The target was primosomal replication protein N from Betaproteobacteria, a protein involved in restarting DNA replication.

Target sequence: MTPDADAAAERTSGTGGSNRVRLAGRLIERDALRQTPAGIDVIAFRVLHESQAMEAGGQREVRAEVDAVAFEGQARLLAGCGLDTALAVEGFLCARSRRSKRLVLHVTKLEFSEGD

The site spanned several strands and their loops. It included an acidic patch at Glu29 and Asp31, nonpolar surface at Pro37, Ala44, Val69 and Leu83, and the basic residues Arg34, Arg96 and Arg102. The binder was an antibody Fv.

Starting sequences: VH: EVQLLESGGGLVQPGGSLRLSCAASGFTIDEYKMSWVRQAPGKGLEWVSSIYGFDGGIYYADSVKGRFTISRDNSKNTLYLQMNSLRAEDTAVYYCARLLYILDRDPGDQPVWGQGTTVTVSS VL: QAVLTQPASLSASPGASASLTCTLRSGINVGGYAIYWYQQKPGSPPQYLLRYMTDLVKQQGSGVPSRFSGSKDASANAGILLISGLQSEDEADYYCMIDYGDDTVFGGGTKLTVL

Computed backbone of the complex, before any changes:
Amino acid sequence: MTPDADAAAERTSGTGGSNRVRLAGRLIERDALRQTPAGIDVIAFRVLHESQAMEAGGQREVRAEVDAVAFEGQARLLAGCGLDTALAVEGFLCARSRRSKRLVLHVTKLEFSEGD
Amino acid sequence: EVQLLESGGGLVQPGGSLRLSCAASGFTIDEYKMSWVRQAPGKGLEWVSSIYGFDGGIYYADSVKGRFTISRDNSKNTLYLQMNSLRAEDTAVYYCARLLYILDRDPGDQPVWGQGTTVTVSS
Amino acid sequence: QAVLTQPASLSASPGASASLTCTLRSGINVGGYAIYWYQQKPGSPPQYLLRYMTDLVKQQGSGVPSRFSGSKDASANAGILLISGLQSEDEADYYCMIDYGDDTVFGGGTKLTVL
């Protein structure tokens, strides 16, 4: 078995194989709705998360800007919402491209707060 | 050092074809939004076509749809523009550009332009 | 109607400020778009200046002096490029750009003259 880190990570065999991220935030940037070559709706967007957390016995402010993409029905929902919309996203982390070490959250579940 | 180097421009008759190439160095083209942008003599910038690194999406200006084809060869780190059924209004300097989109937020993610290659379409 | 409209020309004195506008078509809200700005001098390709979405989501181009800045005027539905402390080398054509639907769209450009 070769130690190709990208190939090995993609073929996990069990323990530690989950890849799920949940966060709540605000929509701070959003691309136009586009289609992949296969004709699937896609939208790229950015979520600003702000909270407080306990770490090493101390409380800290948490601020994260997370790059994300959504497909199909969720992409169409995001295309229709305005910036600063409160939302919660769930999905998995993936490399931006096969040769990239940059991460993008692939959203599989999307919830809006306060009437959106 | 990030660089883009266009080639393949020239003089061609209406109805003819040309293929432009853009060799990229210092970055991998399949990670970025790569574009062709043209500028007719004395005129402004006009977007022609883009191919997105993230999802492979390909888009064309209405003025070139059906006549131009953008493509890339990731193994050669090279972007192409195949131009068919050329018209006089296609006469321009053609720039290869690495343009940004929403996912490009690292400090090293800067738009980059090549020097351009001239396409002249005349009888 | 053009998606982006820029005045064809603008003049200003050395040391003064120039405010270059990029107005979006009625029905397209400037608040939803990152505005990119490019400078082009005769015989040269465009060069990136900056990108502005909000005060929290913006980017200065590498090597671009801080006297170049971006903003938006929501009441005018416009992106703004402010050049303060104008120098003779700032004389150039300036283009705005947005991603609009499947298209990348440039404004018509503004020729800035520094007298």
């Amino acid at each position: 078995m070769t130690p190709d880190a990208d190939a090995a990570a993609e073929r996990t065999s069990g323990t530690g194989g989950s890849n799920r991220v949940r966060l709540a935030g605000r929509l701070i940037e959003r691309d136009a709705l586009r289609q992949t070559p296969a004709g699937i709706d896609v939208i790229a967007f950015r979520v600003l998360h702000e909270s407080q957390a306990m770490e090493a016995g101390g409380q800290r402010e948490v601020r994260a800007e997370v790059d994300a993409v959504a497909f199909e029905g969720q992409a169409r929902l995001l295309a229709g919402c305005g910036l600063d919309t409160a939302l919660a996203v769930e999905g998995f982390l993936c490399a931006r491209s096969r040769r990239s070490k940059r991460l993008v959250l692939h959203v599989t579940k999307l919830e809006f707060s306060e009437g959106d | 050092e990030v660089q883009l180097l266009e080639s393949g421009g020239g003089l061609v008759q209406p109805g003819g074809s040309l293929r432009l190439s853009c060799a990229a160095s210092g970055f991998t083209i399949d990670e970025y939004k790569m574009s062709w942008v043209r500028q007719a003599p004395g005129k402004g910038l006009e977007w022609v076509s883009s191919i997105y690194g993230f999802d492979g999406g390909i888009y064309y200006a209405d003025s070139v749809k059906g006549r131009f084809t953008i493509s890339r060869d990731n193994s050669k780190n090279t972007l192409y523009l195949q131009m068919n059924s050329l018209r006089a209004e296609d006469t321009a300097v053609y720039y290869c550009a690495r343009l940004l989109y929403i996912l490009d937020r690292d400090p090293g993610d800067q738009p980059v332009w090549g020097q351009g290659t001239t396409v002249t379409v005349s009888s | 109607q053009a998606v982006l409209t820029q005045p064809a020309s603008l003049s200003a004195s050395p040391g003064a400020s120039a405010s270059l506008t990029c107005t979006l078509r009625s029905g397209i809200n400037v608040g939803g778009y990152a505005i990119y700005w490019y400078q082009q001098k005769p015989g040269s390709p465009p060069q990136y200046l900056l990108r502005y979405m909000t005060d929290l989501v913006k980017q200065q181009g590498s090597g671009v002096p801080s006297r170049f800045s971006g903003s938006k005027d929501a009441s005018a539905n416009a992106g703004i490029l402010l050049i303060s402390g104008l120098q003779s080398e700032d004389e150039a054509d300036y283009y705005c750009m947005i991603d609009y639907g499947d298209d990348t769209v440039f404004g018509g450009g503004t020729k800035l003259t520094v007298l």

Binder residues are marked HC (heavy chain) or LC (light chain) and numbered sequentially along each chain; unmarked residues belong to the target. All structures and binding effects were computed rather than measured.

## Design 1: HC 31

With HC p.Glu31Asp, predicted affinity held, and the starting design remained the baseline. The shorter acid kept the hydrogen bonds to Arg96 and Ser100 and the salt bridge to Arg102. It traded packing against Ser100 for packing and a salt bridge with Arg96, so either acid appeared to suit this basic loop.

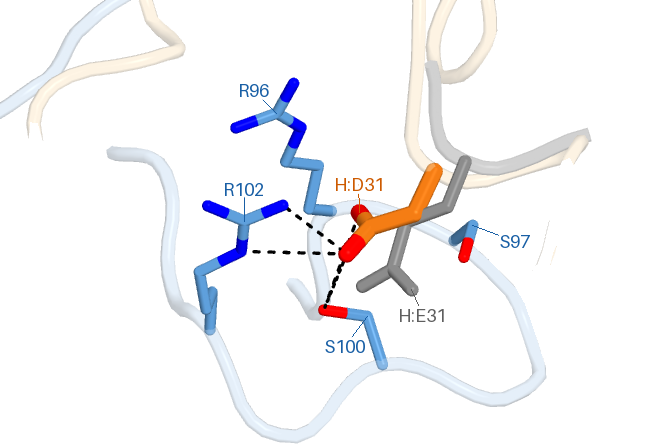
HC p.Glu31Asp, with the old side chain in gray, the new in orange, and target Arg96, Ser97, Ser100 and Arg102 in blue. The close-ups each come from a single predicted structure, whose polar contacts are dashed; the text counts only contacts that most of the models share.

## Design 2: HC 104 and LC 101

In the modelled complex, the variant with HC p.Asp104Val and LC p.Gly101Met bound about as favorably as the baseline. Valine gave up the salt bridge to Arg96, while methionine only grazed Ala32 and Leu33. New packing elsewhere, including HC Tyr101 against Asp31, may have compensated. Neither swap was kept.

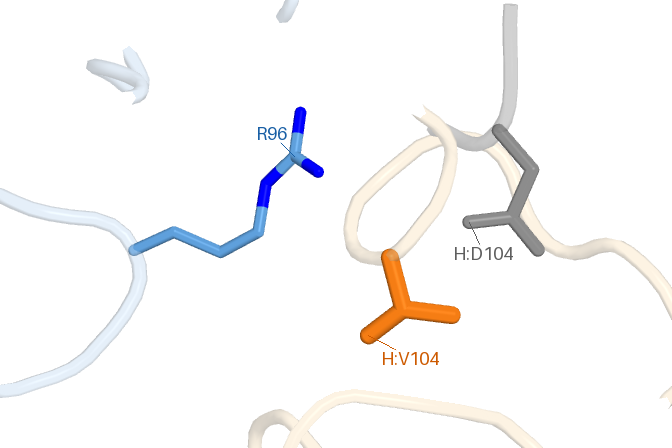
HC p.Asp104Val beside target Arg96, with the old binder superimposed on the new pose.

## Design 3: HC 52 and HC 102

After HC p.Tyr52Glu and HC p.Ile102Leu, predicted binding deteriorated sharply, and both were dropped. The tyrosine had rested against Arg34, and the isoleucine in CDR-H3 had nestled among Glu29, Arg30, Asp31, Ala44 and Phe45. The variant could not be placed reliably on the target, leaving its contacts and each swap's share of the loss unknown.

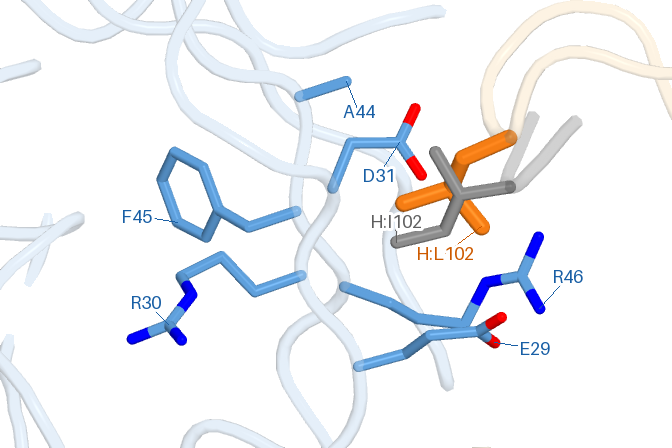
HC p.Ile102Leu among target Glu29, Arg30, Asp31, Ala44, Phe45 and Arg46.

## Design 4: LC 34

Variant LC p.Ala34Lys behaved as a greatly improved binder in the predictions and became the baseline. Alanine in CDR-L1 had scarcely reached Glu29, whereas lysine lay against it and formed salt bridges with Glu29 and Asp31. A long, positive side chain plausibly suited this acidic patch, though other contacts also shifted: HC Asp55 settled against Pro37, and HC Tyr101 against Asp31.

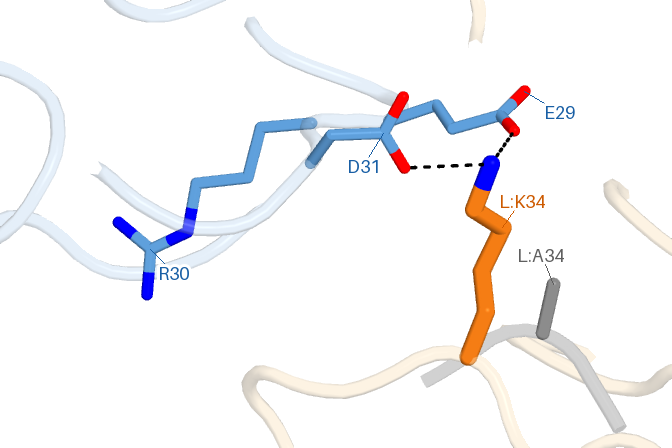
LC p.Ala34Lys beside target Glu29, Arg30 and Asp31.

## Design 5: HC 106

The predicted outcome of HC p.Asp106Arg was an improvement, and the swap joined the baseline. Aspartate had formed a salt bridge with Arg102, which the new arginine hardly touched, so the local contacts did not explain the gain. The benefit may have been indirect, since HC Ile102 gained packing against Arg46 and a backbone hydrogen bond to Arg102.

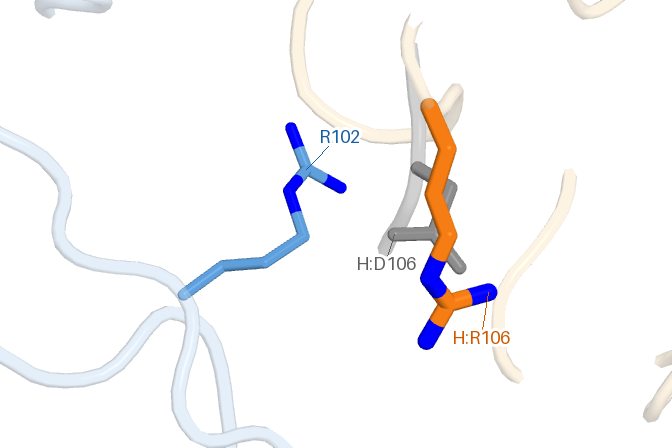
HC p.Asp106Arg beside target Arg102.

## Design 6: HC 57 and LC 53

Relative to the baseline, HC p.Gly57Ala with LC p.Met53Leu made a better predicted binder, and both were carried forward. Alanine in CDR-H2 packed against Pro37, which glycine had only brushed. Leucine in CDR-L2 kept methionine's contact with Leu83 and also reached Glu29. Closer packing probably helped, but neither swap could be credited alone.

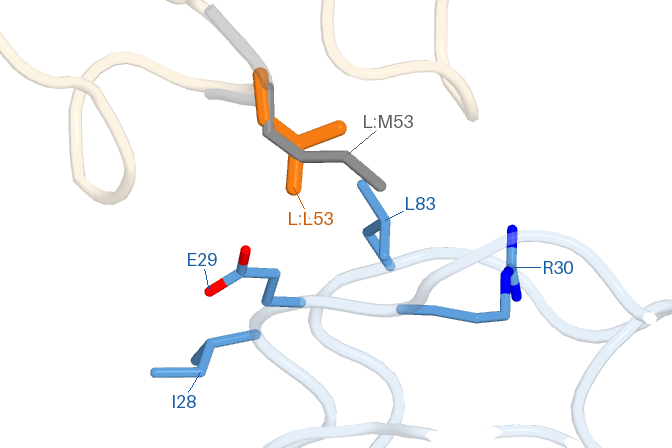
LC p.Met53Leu with target Ile28, Glu29, Arg30 and Leu83.

## Design 7: HC 101

Following HC p.Tyr101Ser, computed affinity held, and the baseline was unchanged. Tyrosine had packed against Asp31 and Ala44 and hydrogen-bonded to Arg34; serine retained only a faint contact with Asp31. Despite its apparent involvement, the ring seemed dispensable.

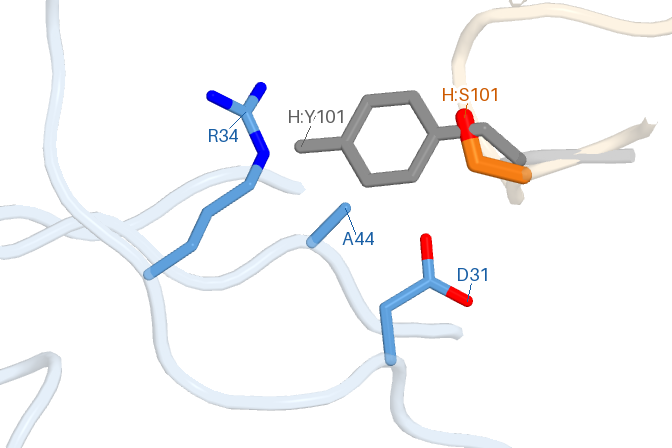
HC p.Tyr101Ser with target Asp31, Arg34 and Ala44.

## Design 8: HC 106 and LC 34

In the modelled complex, the double reversion HC p.Arg106Asp and LC p.Lys34Ala bound less favorably than the baseline and was set aside. Aspartate formed salt bridges with Arg96 and Arg102, but HC Asp104 lost its own to Arg96, and alanine gave up lysine's hold on Glu29 and Asp31. The loss was consistent with the separate gains in designs 4 and 5.

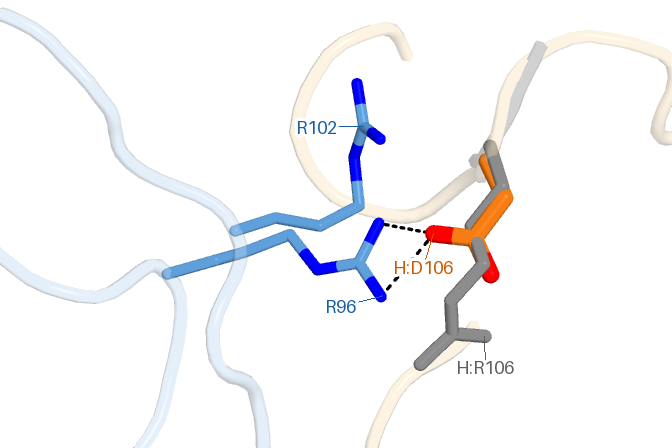
HC p.Arg106Asp beside target Arg96 and Arg102.

## Design 9: HC 54 and LC 101

After HC p.Phe54Leu and LC p.Gly101Asp, predicted binding deteriorated greatly, and neither was kept. Leucine preserved phenylalanine's contact with Arg96 but no longer reached Val69. Aspartate, like glycine, merely skirted Ala32 and Leu33. Lost nonpolar packing or added negative charge near the acidic patch could each have contributed.

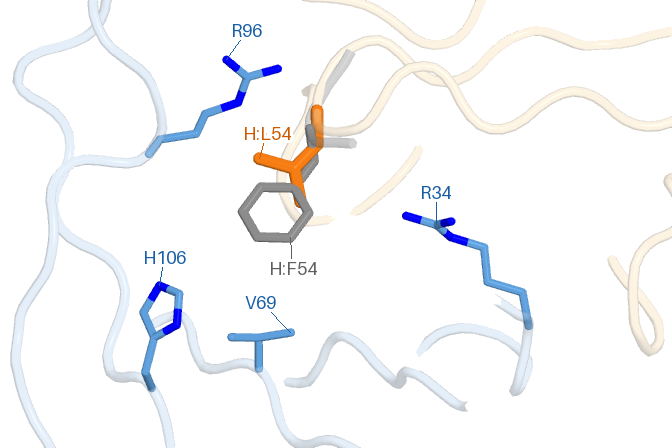
HC p.Phe54Leu with target Arg34, Val69, Arg96 and His106.

## Design 10: HC 56 and LC 101

The variant with HC p.Gly56Leu and LC p.Gly101Ala was predicted to be a severely compromised binder and was dropped. Leucine turned a marginal contact with Pro37 into packing, while alanine stayed at the fringe near Ala32. HC Ile102, however, lost its contact with Asp67 and its backbone hydrogen bond to Arg102. Glycine permits unusual backbone shapes, so either replacement may have disturbed a loop.

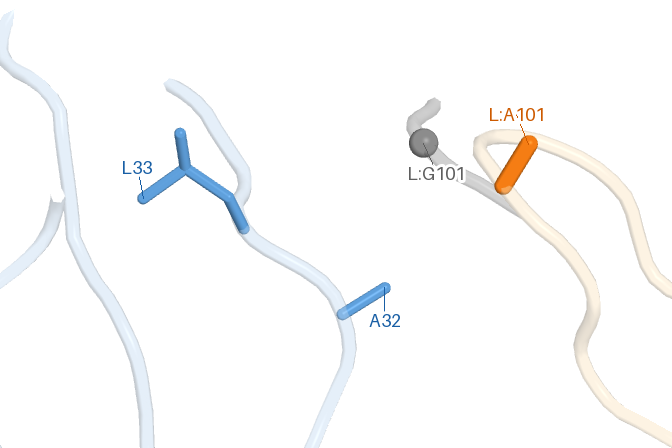
LC p.Gly101Ala beside target Ala32 and Leu33.

## Design 11: HC 101

The computed outcome of HC p.Tyr101His was a loss in binding, so tyrosine stayed. Histidine still packed against Asp31 but gave up Ala44 and the hydrogen bond to Arg34. Serine had shed those contacts without penalty, so a likelier cause lay next door, where HC Ile102 again lost its contacts with Asp67 and Arg102.

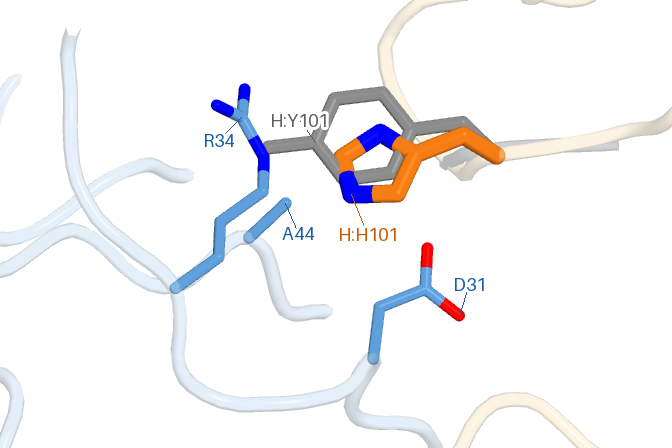
HC p.Tyr101His with target Asp31, Arg34 and Ala44.

## Design 12: HC 53 and LC 101

Relative to the baseline, HC p.Gly53Leu with LC p.Gly101Asp made a far poorer predicted binder, which was discarded. The HC glycine had lightly touched Arg96, and the LC glycine Ala32 and Leu33. No dependable model of the new complex emerged, so contacts could not explain the loss.

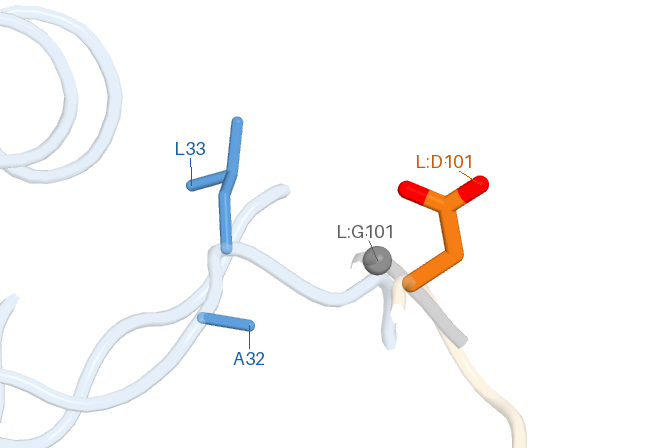
LC p.Gly101Asp beside target Ala32 and Leu33.

## Design 13: LC 31

With LC p.Gly31Ile, predicted affinity held, and the baseline stood. Glycine and isoleucine alike made only glancing contact with Leu83, suggesting that this CDR-L1 position was too peripheral for added bulk to matter.

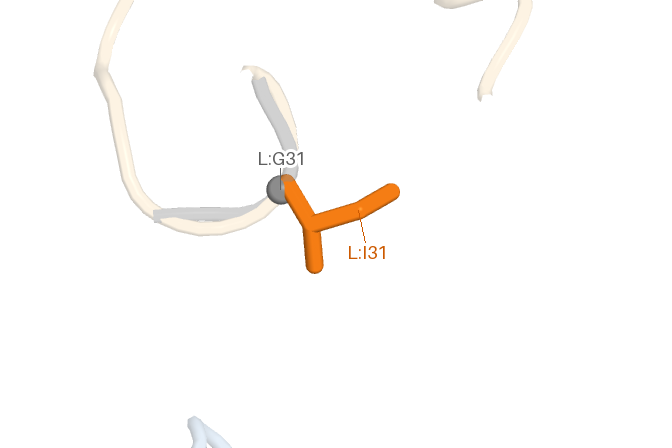
LC p.Gly31Ile, with no target residue near enough to be drawn.

## Design 14: HC 53 and LC 57

In the modelled complex, the variant with HC p.Gly53Trp and LC p.Val57His bound far less favorably than the baseline and was not kept. Tryptophan pressed against Arg96 and Ser97, where glycine had made little contact, while histidine kept valine's contact with Ile28 but lost Glu29. HC Tyr101 and HC Ile102 both lost packing, suggesting that one or both larger side chains had displaced CDR-H3.

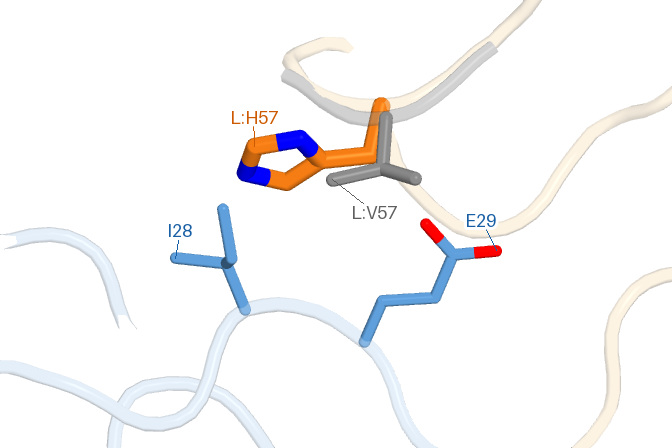
LC p.Val57His beside target Ile28 and Glu29.

## Design 15: HC 104

After HC p.Asp104Tyr, predicted binding deteriorated, so aspartate was retained. Its salt bridge to Arg96 gave way to slight contacts with Arg34 and Arg96. Design 2 had lost that bridge without a net penalty, albeit on an earlier baseline and alongside another swap. The ring's bulk may therefore have mattered, as HC Tyr59 also lost packing against Arg34, and HC Ile102 against Arg46.

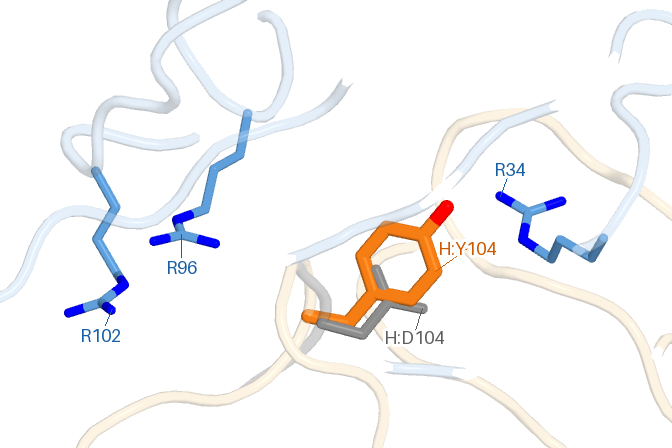
HC p.Asp104Tyr with target Arg34, Arg96 and Arg102.

## Design 16: LC 34

Variant LC p.Lys34Thr behaved much like the baseline in the predictions, and lysine stayed. Threonine made no stable target contact, forfeiting the salt bridges to Glu29 and Asp31, although LC Arg51 paired with Glu29 and may have compensated. Lysine's bridges thus appeared nonessential here, and may not have fully explained its earlier advantage over alanine.

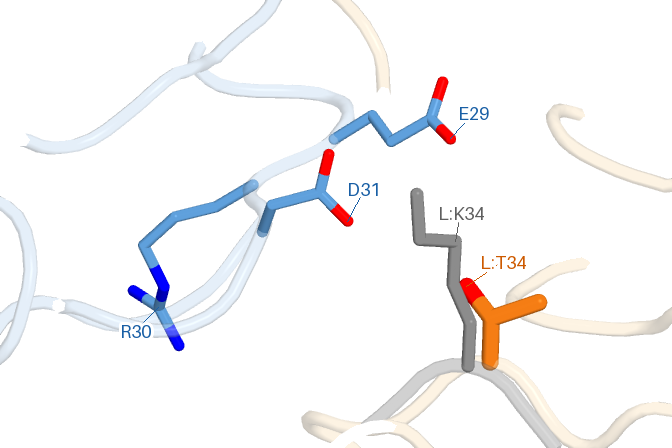
LC p.Lys34Thr beside target Glu29, Arg30 and Asp31.

## Design 17: HC 53

The predicted outcome of HC p.Gly53Asn was essentially no change, and the swap was not adopted. Asparagine, like glycine, only brushed Arg96. The position apparently had room for a modest polar side chain.

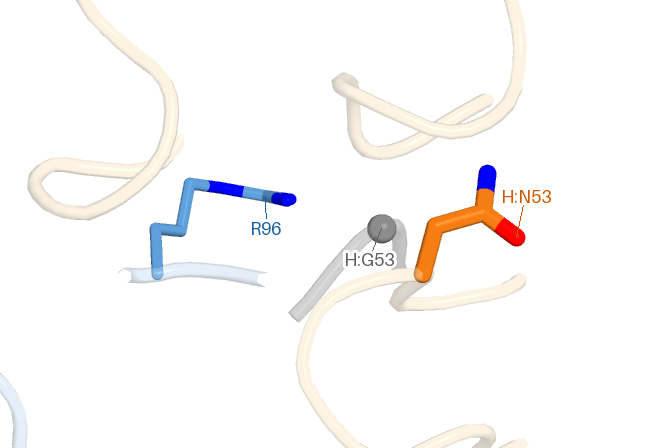
HC p.Gly53Asn beside target Arg96.

## The resulting binder

Design 6 was the best overall and was predicted to bind far better than the start. It carried HC p.Gly57Ala, HC p.Asp106Arg, LC p.Ala34Lys and LC p.Met53Leu.

Final sequences: VH: EVQLLESGGGLVQPGGSLRLSCAASGFTIDEYKMSWVRQAPGKGLEWVSSIYGFDGAIYYADSVKGRFTISRDNSKNTLYLQMNSLRAEDTAVYYCARLLYILDRRPGDQPVWGQGTTVTVSS VL: QAVLTQPASLSASPGASASLTCTLRSGINVGGYKIYWYQQKPGSPPQYLLRYLTDLVKQQGSGVPSRFSGSKDASANAGILLISGLQSEDEADYYCMIDYGDDTVFGGGTKLTVL

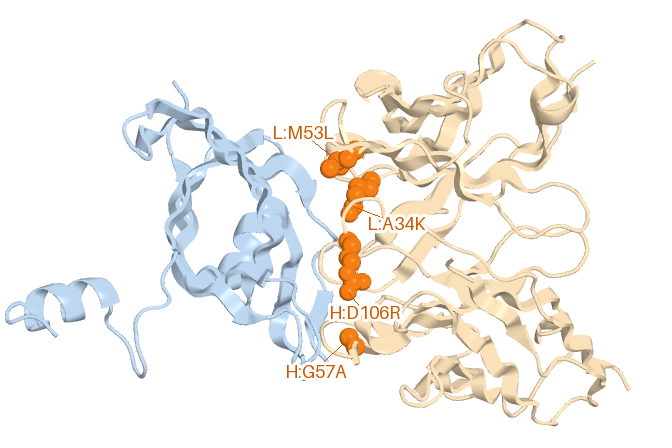
The whole final complex, with the target in pale blue, the binder in pale orange and side chains that differ from the start as orange spheres.

The predictions favored an interface centered on aliphatic side chains in CDR-H3, with HC Ile102 lying across Glu29 to Asp31 and Ala44 to Arg46, and HC Leu103 against Ala44, Val69 and Val104. Aromatic residues flanked them: HC Tyr52 and HC Tyr59 at Arg34, and HC Phe54 at Val69 and Arg96. None of these was swapped alone, so their importance was inferred mainly from contacts.

Single swaps favored lysine over alanine at LC 34, facing the acidic patch, though threonine later served about as well. They also favored arginine over aspartate at HC 106 and aspartate over tyrosine at HC 104. Nonpolar packing from HC Ala57 and LC Leu53 was favored as a pair, and HC 101 accepted tyrosine or serine.

The predictions argued against histidine at HC 101. Less certainly, because the swaps came in pairs, they disfavored large hydrophobic residues at HC 53 or HC 56, aspartate or alanine at LC 101, histidine at LC 57, and the replacements tried for HC Tyr52, HC Phe54 and HC Ile102. Overall, they favored preserving the fit of CDR-H2 and CDR-H3 over simply adding bulk or salt bridges.